# Editing an antibody Fv against glycine cleavage system H protein

The target is the lipoyl-binding domain of glycine cleavage system H protein from Porphyromonas gingivalis.

Target sequence: VVFIGITDYAQGELGEIVYVDVTTEGETLEADEVFGSIEAVKTVSDLMMPIAGEVLEVNPDLEEQPELVNSDPYGAGWIIKVK

Starting Fv, numbered sequentially along each chain: VH: EVQLVESGGGLVQPGGSLRLSCAASGFTLSRYNMNWVRQAPGKGLEWVGEILNYRGDGTTHYAESVKGRFTISRDDSKNSLYLQMNSLKTEDTAVYYCARLKITISVSGSFARYFDPWGQGTTVTVSS VL: DIVMTQTPLSLSVTPGQPASISCKSSQSLVSSNGFTFLNWVLQKPGQSPQRLIYEVSNRFSGVPDRFSGSGSGTDFTLKISRVEAEDVGVYYCMQALDLYTFGQGTKLEIK

Co-folded model of the target and the binder:
């Protein structure tokens, strides 16, 4: 089981994140497949699978606190859990 | 299938006006920054301008060569992008492409900003 | 404005031989967060442009591994290890750091 998020560098490049959209919970995806998207103030980005796996869980905290991806990208700002 | 289709090209005299349309399908246009890129006969690609997504409040930016003469707009309810071209010059003769800006991020550290898809283009000819 | 300069502008290559295209930018394409916004775009004869390589060296899905990109800062190179007939077309580098700018294009032909 692996927790997937974006790097501190990537969140810095995006700017303030306002919405995280993942509708692939329960699906098995290949590496480099899009698993979701992130909306920042002036842009929308696709998020790609780093490895093949099943999307077990989406971080429930991001619905109300998407800025956790900005403030704690390697901790509380995780996006999906994969096996 | 994600697709962009341009229309509205044609023959116009110098000083005239023309409005191009770009119909999007397979994705929600309002979420993406959209671009126009042109290619004069026998020449390379030239970026024309952009319009930001709904969170960017429709802010536009233009290449200096068209600033003040061209206006980009979008109608997200029709999933369509427009280019209004005024005060046309012979050097505006080109195939005009619309293109979606896509950003993709991988955990391995890549951050990509690129155009995908491109439309098939519509030809504008400005001549006397 | 960031100016993108490609050399050569035209390239004629025997099938099976390598090809190399240079792209230089008037200023660094590295963002403050360390990403390099340099892409390669291919336009095959009679077709719309299509994506090839992003962030210097990353191939898009479906791009053969004979294509490779390299470089840093202001100097970038696209290489094709063994040119095939389907590779004919015009190759553009494109910066995406500050709005968007294309190089002049390099036309690749088979001789």
């Amino acid at each position: 089981v692996v927790f997937i998020g974006i790097t501190d560098y990537a969140q810095g490049e995006l700017g303030e994140i306002v919405y995280v959209d993942v509708t692939t919970e329960g699906e098995t995806l290949e590496a480099d497949e899009v698993f979701g998207s992130i909306e920042a103030v002036k842009t929308v980005s696709d998020l790609m699978m780093p490895i093949a796996g099943e999307v077990l869980e989406v971080n429930p905290d991001l619905e109300e606190q998407p800025e956790l991806v900005n403030s704690d990208p390697y901790g509380a700002g995780w996006i999906i859990k994969v096996k | 299938e994600v697709q962009l289709v341009e229309s509205g090209g044609g023959l116009v005299q110098p000083g005239g006006s023309l409005r191009l349309s770009c119909a999007a399908s397979g994705f929600t246009l309002s979420r993406y920054n959209m671009n126009w890129v042109r290619q004069a006969p026998g020449k390379g690609l030239e970026w024309v301008g952009e319009i930001l997504n709904y969170r960017g409040d429709g802010t536009t930016h233009y290449a200096e060569s068209v600033k003040g003469r061209f206006t980009i707009s979008r109608d997200d309810s029709k999933n369509s992008l427009y280019l209004q071209m005024n005060s046309l010059k012979t050097e505006d003769t080109a195939v005009y492409y619309c293109a979606r800006l896509k950003i993709t991020i991988s955990v391995s550290g890549s951050f990509a900003r690129y155009f995908d898809p491109w439309g098939q283009g519509t030809t504008v000819t400005v001549s006397s | 404005d960031i100016v993108m300069t490609q050399t050569p502008l035209s390239l004629s290559v025997t099938p099976g031989q390598p090809a190399s295209i240079s792209c230089k930018s008037s200023q660094s394409l590295v963002s403050s967060n360390g990403f390099t916004f340099l892409n390669w775009v291919l336009q095959k004869p009679g077709q719309s442009p299509q994506r090839l390589i992003y962030e210097v060296s990353n191939r898009f899905s479906g791009v053969p591994d004979r294509f490779s990109g390299s470089g840093s800062g202001t100097d970038f190179t696209l290489k094709i290890s063994r040119v095939e007939a389907e590779d004919v077309g015009v190759y553009y580098c494109m910066q995406a750091l500050d709005l968007y700018t294309f190089g002049q294009g390099t036309k690749l032909e088979i001789k």

All structures and binding effects described here come from prediction rather than measurement.

## Step 1: heavy threonine 104 to leucine; light asparagine 33 to histidine, phenylalanine 35 to tryptophan

The calculation strongly disfavors these edits, so the starting design remains the baseline. There, heavy Thr104 in CDR-H3 rests against target Asp46 and Met48. In CDR-L1, light Asn33 and Phe35 cover the target helix around Tyr9 and Glu13, with the asparagine hydrogen-bonding to the glutamate. Larger side chains may crowd this helix, but the variant cannot be placed reliably, leaving the cause open.

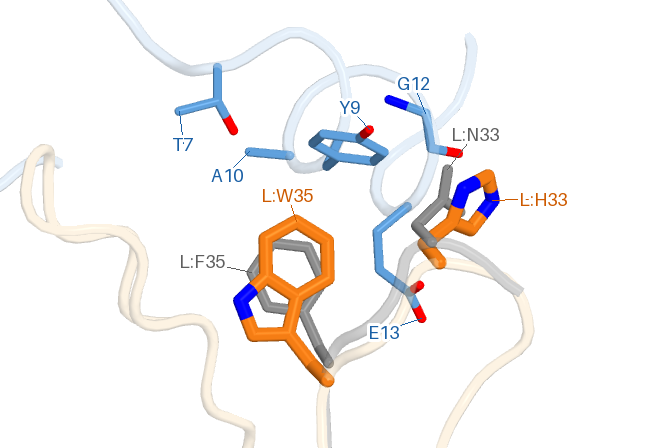
Light asparagine 33 to histidine and phenylalanine 35 to tryptophan, with old side chains gray, new ones orange, and target residues including Tyr9 and Glu13 blue. Each close-up shows one of several predicted models, with close polar atoms joined by dashes; the text goes by what most predictions agree on, which may be fewer bonds.

## Step 2: heavy glycine 56 to arginine, isoleucine 103 to valine, serine 106 to tryptophan

This combination is predicted to be helpful and becomes the baseline. In CDR-H2, heavy Gly56 only grazes target Val41, whereas arginine lies against Val41 and Lys42. Heavy Val103 keeps isoleucine's contacts and adds a backbone hydrogen bond to target Ser45. Heavy Trp106 covers target Met48, which serine scarcely reaches, and hydrogen-bonds to Asp32.

Elsewhere, heavy Tyr32 meets target Val44, and heavy Asn53 bonds to the backbone of target Val41 and Lys42. Filling unused space plausibly helps, though no edit can be credited alone.

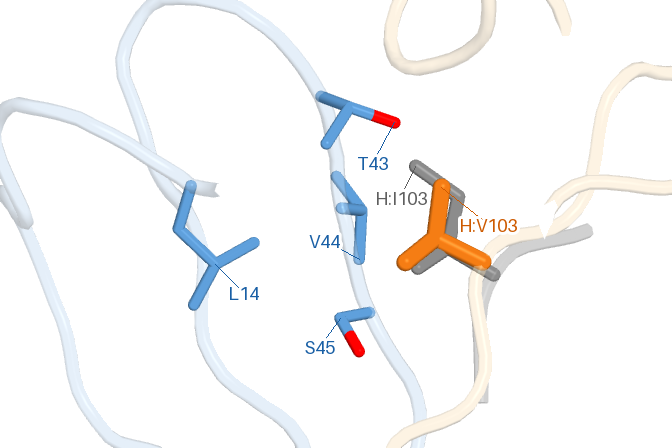
Heavy isoleucine 103 to valine, beside target Thr43 and Ser45.

## Step 3: heavy valine 107 to asparagine

The edit is favored by the calculation and joins the baseline. Like valine, asparagine at this CDR-H3 position touches target Ile4 and Pro50, but it also hydrogen-bonds to the backbone of target Gly5. The likely benefit is a polar contact gained without giving up packing.

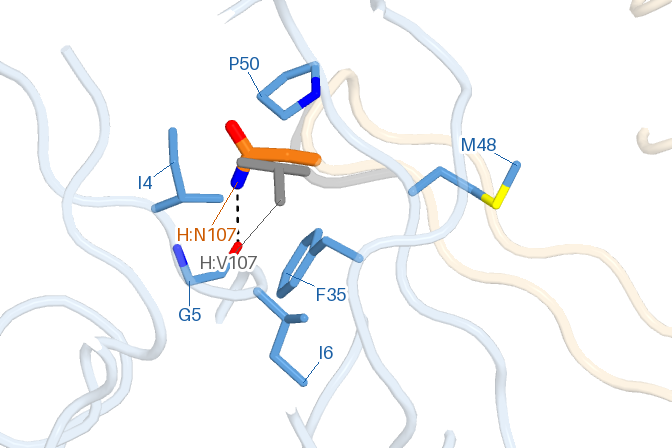
Heavy valine 107 to asparagine, among target Ile4, Gly5 and Pro50.

## Step 4: heavy asparagine 53 to valine, valine 103 to isoleucine, isoleucine 105 to methionine

These edits are predicted to be very harmful, and the baseline stands. Heavy Ile105 nestles among target Ile6, Ala10, Leu14, Ser45 and Leu47 while its backbone pairs with target Asp46 and Met48. The longer, more flexible methionine may fit this largely hydrophobic patch poorly. Valine at heavy 53 also lacks an amide to offer the target backbone. No dependable bound structure emerges to check either idea.

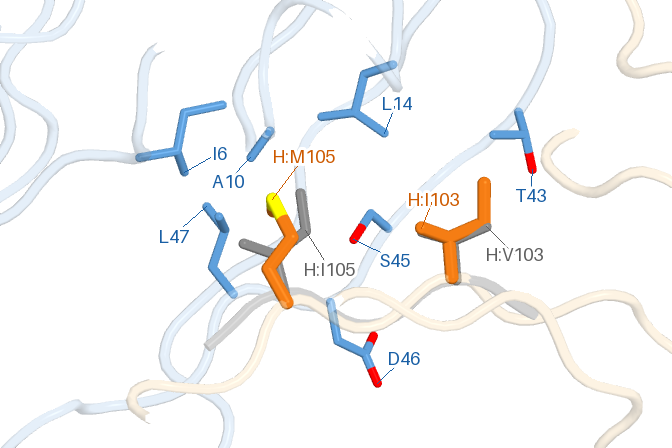
Heavy isoleucine 105 to methionine and valine 103 to isoleucine, near target Ile6, Leu14 and Ser45.

## Step 5: heavy arginine 56 to glycine, valine 103 to isoleucine, isoleucine 105 to valine, asparagine 107 to serine

The calculation disfavors this set, so it is dropped. Heavy Val105 preserves the backbone pairing, but its packing shrinks to target Ile6. Heavy Ser107 keeps target Pro50 while losing Ile4 and Gly5, and heavy Gly56 gives up arginine's packing on the target loop. Heavy Ile103 makes the same contacts as valine, which suggests that the cost comes from the shortened side chains.

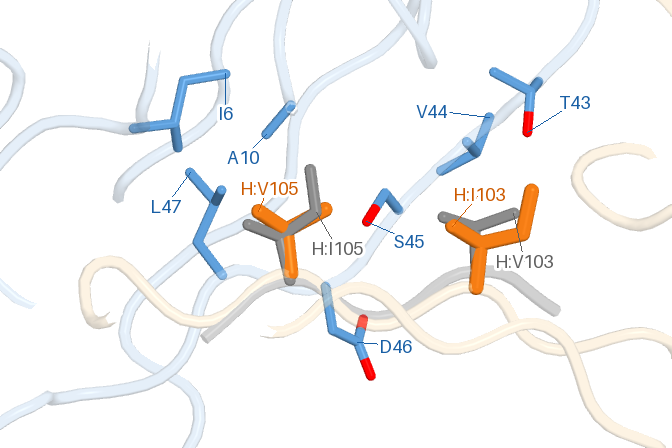
Heavy isoleucine 105 to valine and valine 103 to isoleucine, near target Ile6, Ser45 and Leu47.

## Step 6: heavy threonine 104 to glutamine, tryptophan 106 to phenylalanine, asparagine 107 to valine, serine 108 to glycine

Together these CDR-H3 edits are predicted to be helpful, and all enter the baseline. Heavy Thr104 touches only target Met48 in the outgoing baseline, while the longer glutamine also reaches Asp46 and hydrogen-bonds to it. Heavy Phe106 and Val107 lose their predecessors' hydrogen bonds to target Asp32 and Gly5, respectively, but pack against those residues. Heavy Gly108 brushes target Thr7, where serine has no lasting contact.

Valine returns here despite losing to asparagine in step 3, so a favored set does not mean that each member helps.

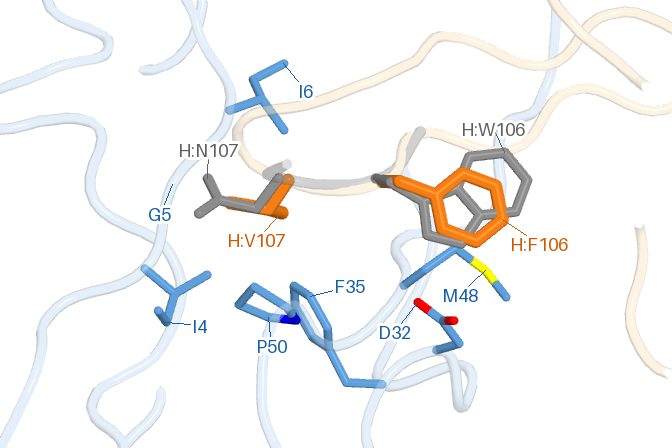
Heavy asparagine 107 to valine and tryptophan 106 to phenylalanine, near target Gly5, Asp32 and Met48.

## Step 7: heavy tyrosine 54 to histidine, glutamine 104 to glutamate, phenylalanine 106 to tryptophan

This variant is heavily disfavored and is set aside. Heavy Glu104 puts a negative charge beside target Asp46, where glutamine supplies a hydrogen bond. Heavy His54 hardly reaches target Glu39, losing tyrosine's hydrogen bond. Heavy Trp106 simply recovers its contacts from step 2, so charge repulsion and the weakened CDR-H2 contact are the likelier causes.

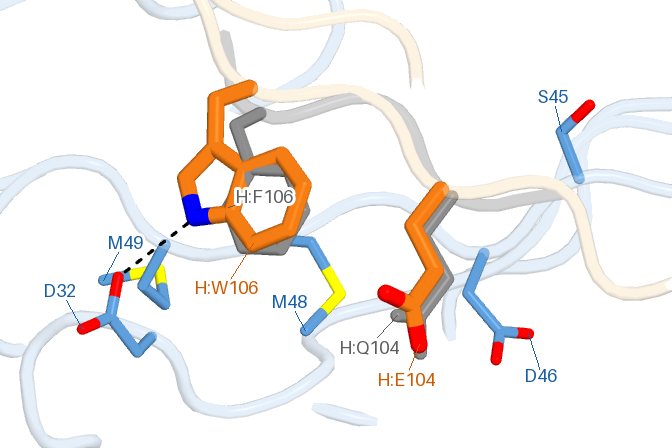
Heavy glutamine 104 to glutamate and phenylalanine 106 to tryptophan, near target Asp32, Asp46 and Met48.

## Step 8: heavy arginine 31 to histidine, arginine 55 to methionine, valine 103 to tyrosine, phenylalanine 106 to valine

The predicted effect is very harmful, leaving the baseline unchanged. Heavy Arg31 in CDR-H1 and Arg55 in CDR-H2 form salt bridges with target Glu39, which methionine and a mostly neutral histidine are unlikely to replace. Tyrosine may also crowd target Thr43 and Ser45, while valine offers target Met48 less surface than phenylalanine. These are inferences from the baseline, since the variant's placement is uncertain.

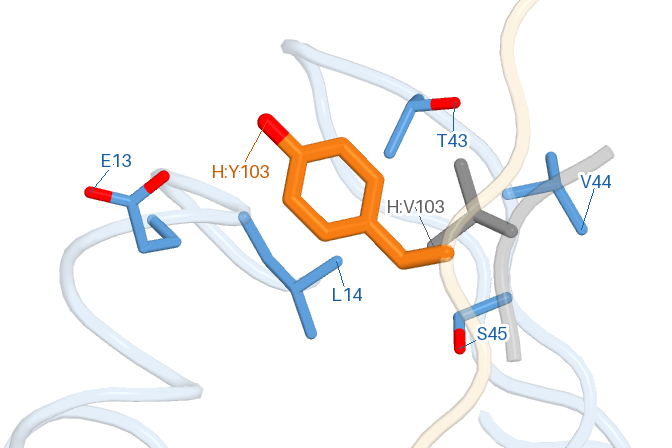
Heavy valine 103 to tyrosine, near target Leu14, Thr43 and Ser45.

## Step 9: heavy arginine 31 to histidine, tyrosine 54 to glycine, valine 107 to isoleucine, phenylalanine 111 to valine

Strongly disfavored by the calculation, these edits are not kept. They remove the heavy Arg31 and Tyr54 side chains that engage target Glu39, add bulk near target Ile4 and Pro50, and take away the CDR-H3 ring lying on target Ala10, Glu13 and Leu14. Weakening separate patches at once may explain why no convincing complex is modelled.

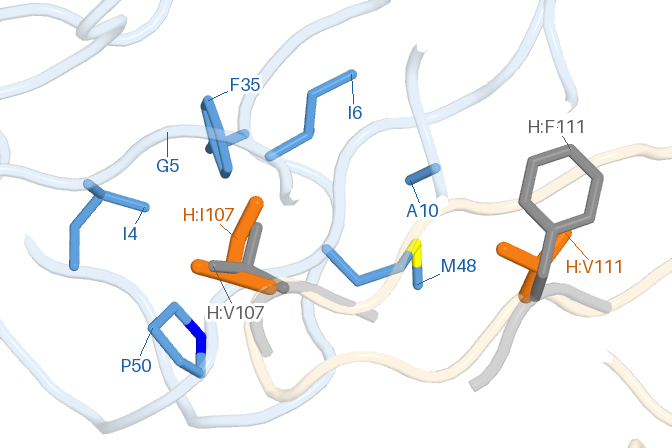
Heavy valine 107 to isoleucine and phenylalanine 111 to valine, near target Ile4, Ala10 and Pro50.

## Step 10: heavy asparagine 53 to phenylalanine

This edit is predicted to be harmless but brings no clear gain, so the baseline keeps asparagine. Hydrogen bonds to the backbone of target Val41 and Lys42 give way to ring packing along Val41 through Val44. Heavy Tyr54 gains packing on target Glu39, but heavy Arg31 loses target Val44, and heavy Arg55 and Arg56 lose target Val41. The gains and losses appear to cancel.

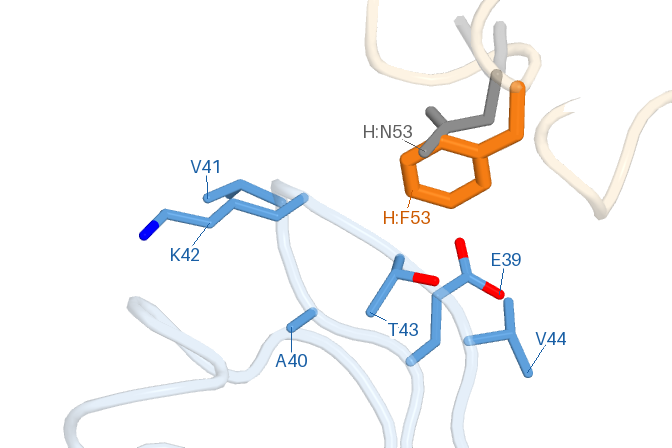
Heavy asparagine 53 to phenylalanine, beside target Glu39 through Val44.

## Step 11: heavy glutamine 104 to lysine, phenylalanine 106 to serine; light phenylalanine 35 to tyrosine, phenylalanine 37 to tyrosine

The calculation sharply disfavors the group, and the baseline holds. Lysine might seem a natural partner for target Asp46, which glutamine already engages. However, it arrives with the loss of the ring over target Met48 and with new hydroxyls on the light chain rings beside target Glu13. Burying hydroxyls without suitable partners can be costly. With no trustworthy complex and several simultaneous edits, lysine's own effect stays unknown.

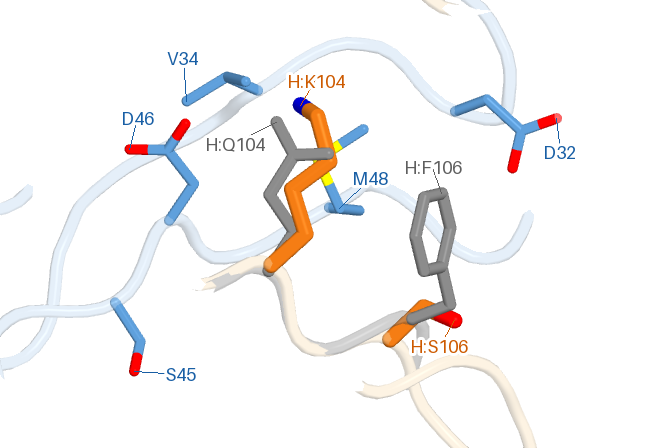
Heavy glutamine 104 to lysine and phenylalanine 106 to serine, near target Asp32, Asp46 and Met48.

## Step 12: light phenylalanine 37 to valine

On its own this edit is predicted to be harmful, so phenylalanine stays. The CDR-L1 ring leans on target Glu13, whereas valine makes no persistent target contact. Heavy Phe111 also loses its packing on target Ala10 and Leu14. This suggests that light Phe37 both touches the helix and helps position the heavy chain against it.

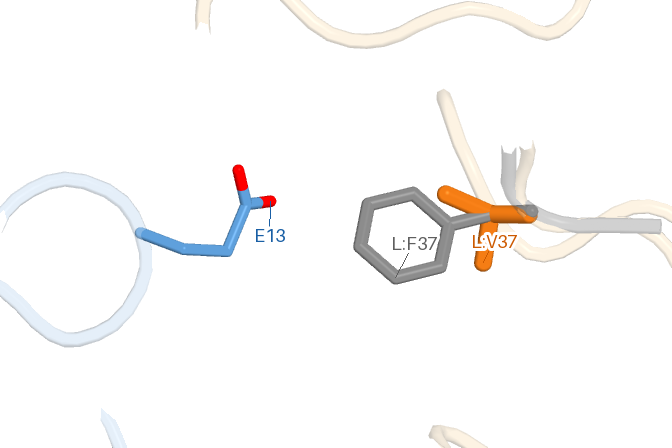
Light phenylalanine 37 to valine, beside target Glu13.

## Step 13: heavy asparagine 53 to aspartate, arginine 55 to aspartate, phenylalanine 111 to arginine; light asparagine 33 to methionine

These edits are predicted to be severely harmful and are discarded. The aspartates remove heavy Arg55's salt bridge and would bring negative charge toward target Glu39. At the target helix, a charged side chain replaces heavy Phe111's nonpolar ring, and methionine cannot reproduce light Asn33's hydrogen bond to target Glu13. Mismatched chemistry is a plausible cause, although the variant has no well-defined bound arrangement.

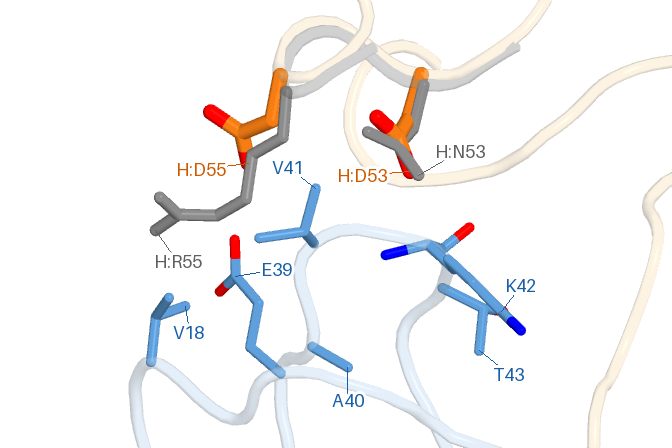
Heavy arginine 55 to aspartate and asparagine 53 to aspartate, overlaid on the baseline's pose near target Glu39, Val41 and Lys42.

## Step 14: heavy arginine 55 to tyrosine, lysine 102 to phenylalanine, valine 107 to glutamine; light serine 31 to glycine

The set is strongly disfavored, and the baseline carries on. Neutral rings cannot maintain the salt bridges from heavy Arg55 to target Glu39 and from heavy Lys102 to target Asp46. Glycine lacks the hydroxyl that light Ser31 offers target Glu13, and glutamine may be too long beside target Ile4 and Pro50. Lost polar pairing probably contributes, but the modelled complex is too uncertain to confirm it.

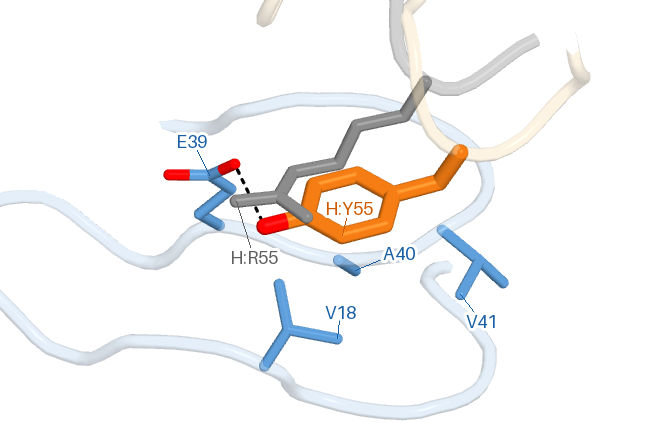
Heavy arginine 55 to tyrosine, near target Val18, Glu39 and Val41.

## Step 15: heavy phenylalanine 111 to histidine; light serine 31 to lysine, asparagine 33 to lysine

Predicted to be very harmful, this combination is not carried forward. Light Ser31 and Asn33 hydrogen-bond to target Glu13 through short side chains. Lysines complement its charge but may be too long for the site, while histidine brings polarity to heavy Phe111's place against target Ala10 and Leu14. The variant does not settle reliably on the target, so both explanations are tentative.

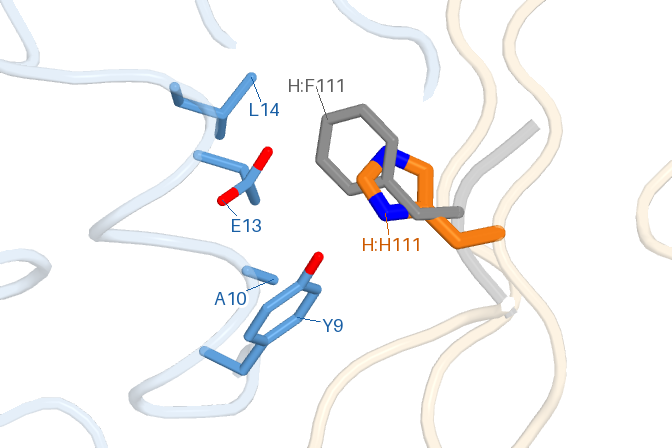
Heavy phenylalanine 111 to histidine, near target Ala10, Glu13 and Leu14.

## Step 16: heavy phenylalanine 106 to serine

The calculation disfavors this edit, and the baseline retains phenylalanine. The ring covers target Asp32 and Met48, whereas serine only skims Met48 and Pro50. Losses spread along CDR-H3: heavy Val103 and Gln104 lose their hydrogen bonds to target Ser45 and Asp46, respectively, and heavy Ile105 leaves target Leu47. The ring therefore seems to steady its neighbors.

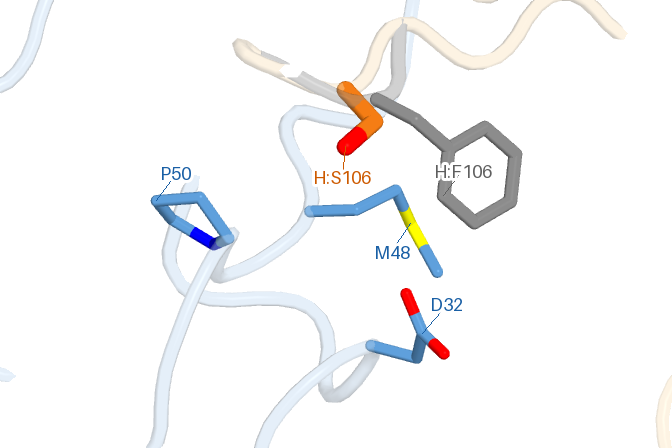
Heavy phenylalanine 106 to serine, near target Asp32, Met48 and Pro50.

## The resulting design

The baseline from step 6 is the best overall, and the calculation favors it greatly over the start. Its net edits are all in the heavy chain: glycine 56 to arginine, isoleucine 103 to valine, threonine 104 to glutamine, serine 106 to phenylalanine and serine 108 to glycine. Its interface is confidently predicted, though actual binding is untested.

Final sequence: VH: EVQLVESGGGLVQPGGSLRLSCAASGFTLSRYNMNWVRQAPGKGLEWVGEILNYRRDGTTHYAESVKGRFTISRDDSKNSLYLQMNSLKTEDTAVYYCARLKVQIFVGGSFARYFDPWGQGTTVTVSS VL: DIVMTQTPLSLSVTPGQPASISCKSSQSLVSSNGFTFLNWVLQKPGQSPQRLIYEVSNRFSGVPDRFSGSGSGTDFTLKISRVEAEDVGVYYCMQALDLYTFGQGTKLEIK

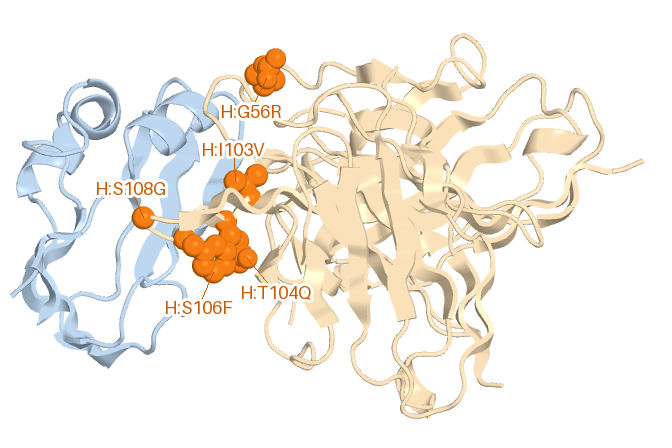
The whole final complex, with the target pale blue, the binder pale orange, and side chains that differ from the start as orange spheres.

## What this target wants from a binder

The predictions favor a CDR-H3 whose backbone, at heavy 103 and 105, pairs with the target strand at Asp46 and Met48. The preferred design has a compact valine at heavy 103 and a space-filling isoleucine at heavy 105. An aromatic ring at heavy 106 is favored over serine. Heavy 107 accepts valine or asparagine, with asparagine ahead in the only direct comparison.

Around the target's acidic residues, the predictions favor positive charges and hydrogen-bond donors of suitable length. Heavy Arg31, Tyr54 and Arg55 serve target Glu39, heavy Lys102 and Gln104 serve target Asp46, and the short light Ser31 and Asn33 serve target Glu13. Phenylalanines at heavy 111 and light 35 and 37 cover the target helix. Heavy Arg56 lies along the target's Val41 loop, where heavy 53 tolerates either asparagine or phenylalanine.

Single edits argue against shrinking the rings at heavy 106 and light 37. Less directly, grouped edits argue against placing acids near target Glu39 or Asp46, removing the salt bridges, resizing heavy Ile105, or enlarging the CDR-L1 side chains that face the helix.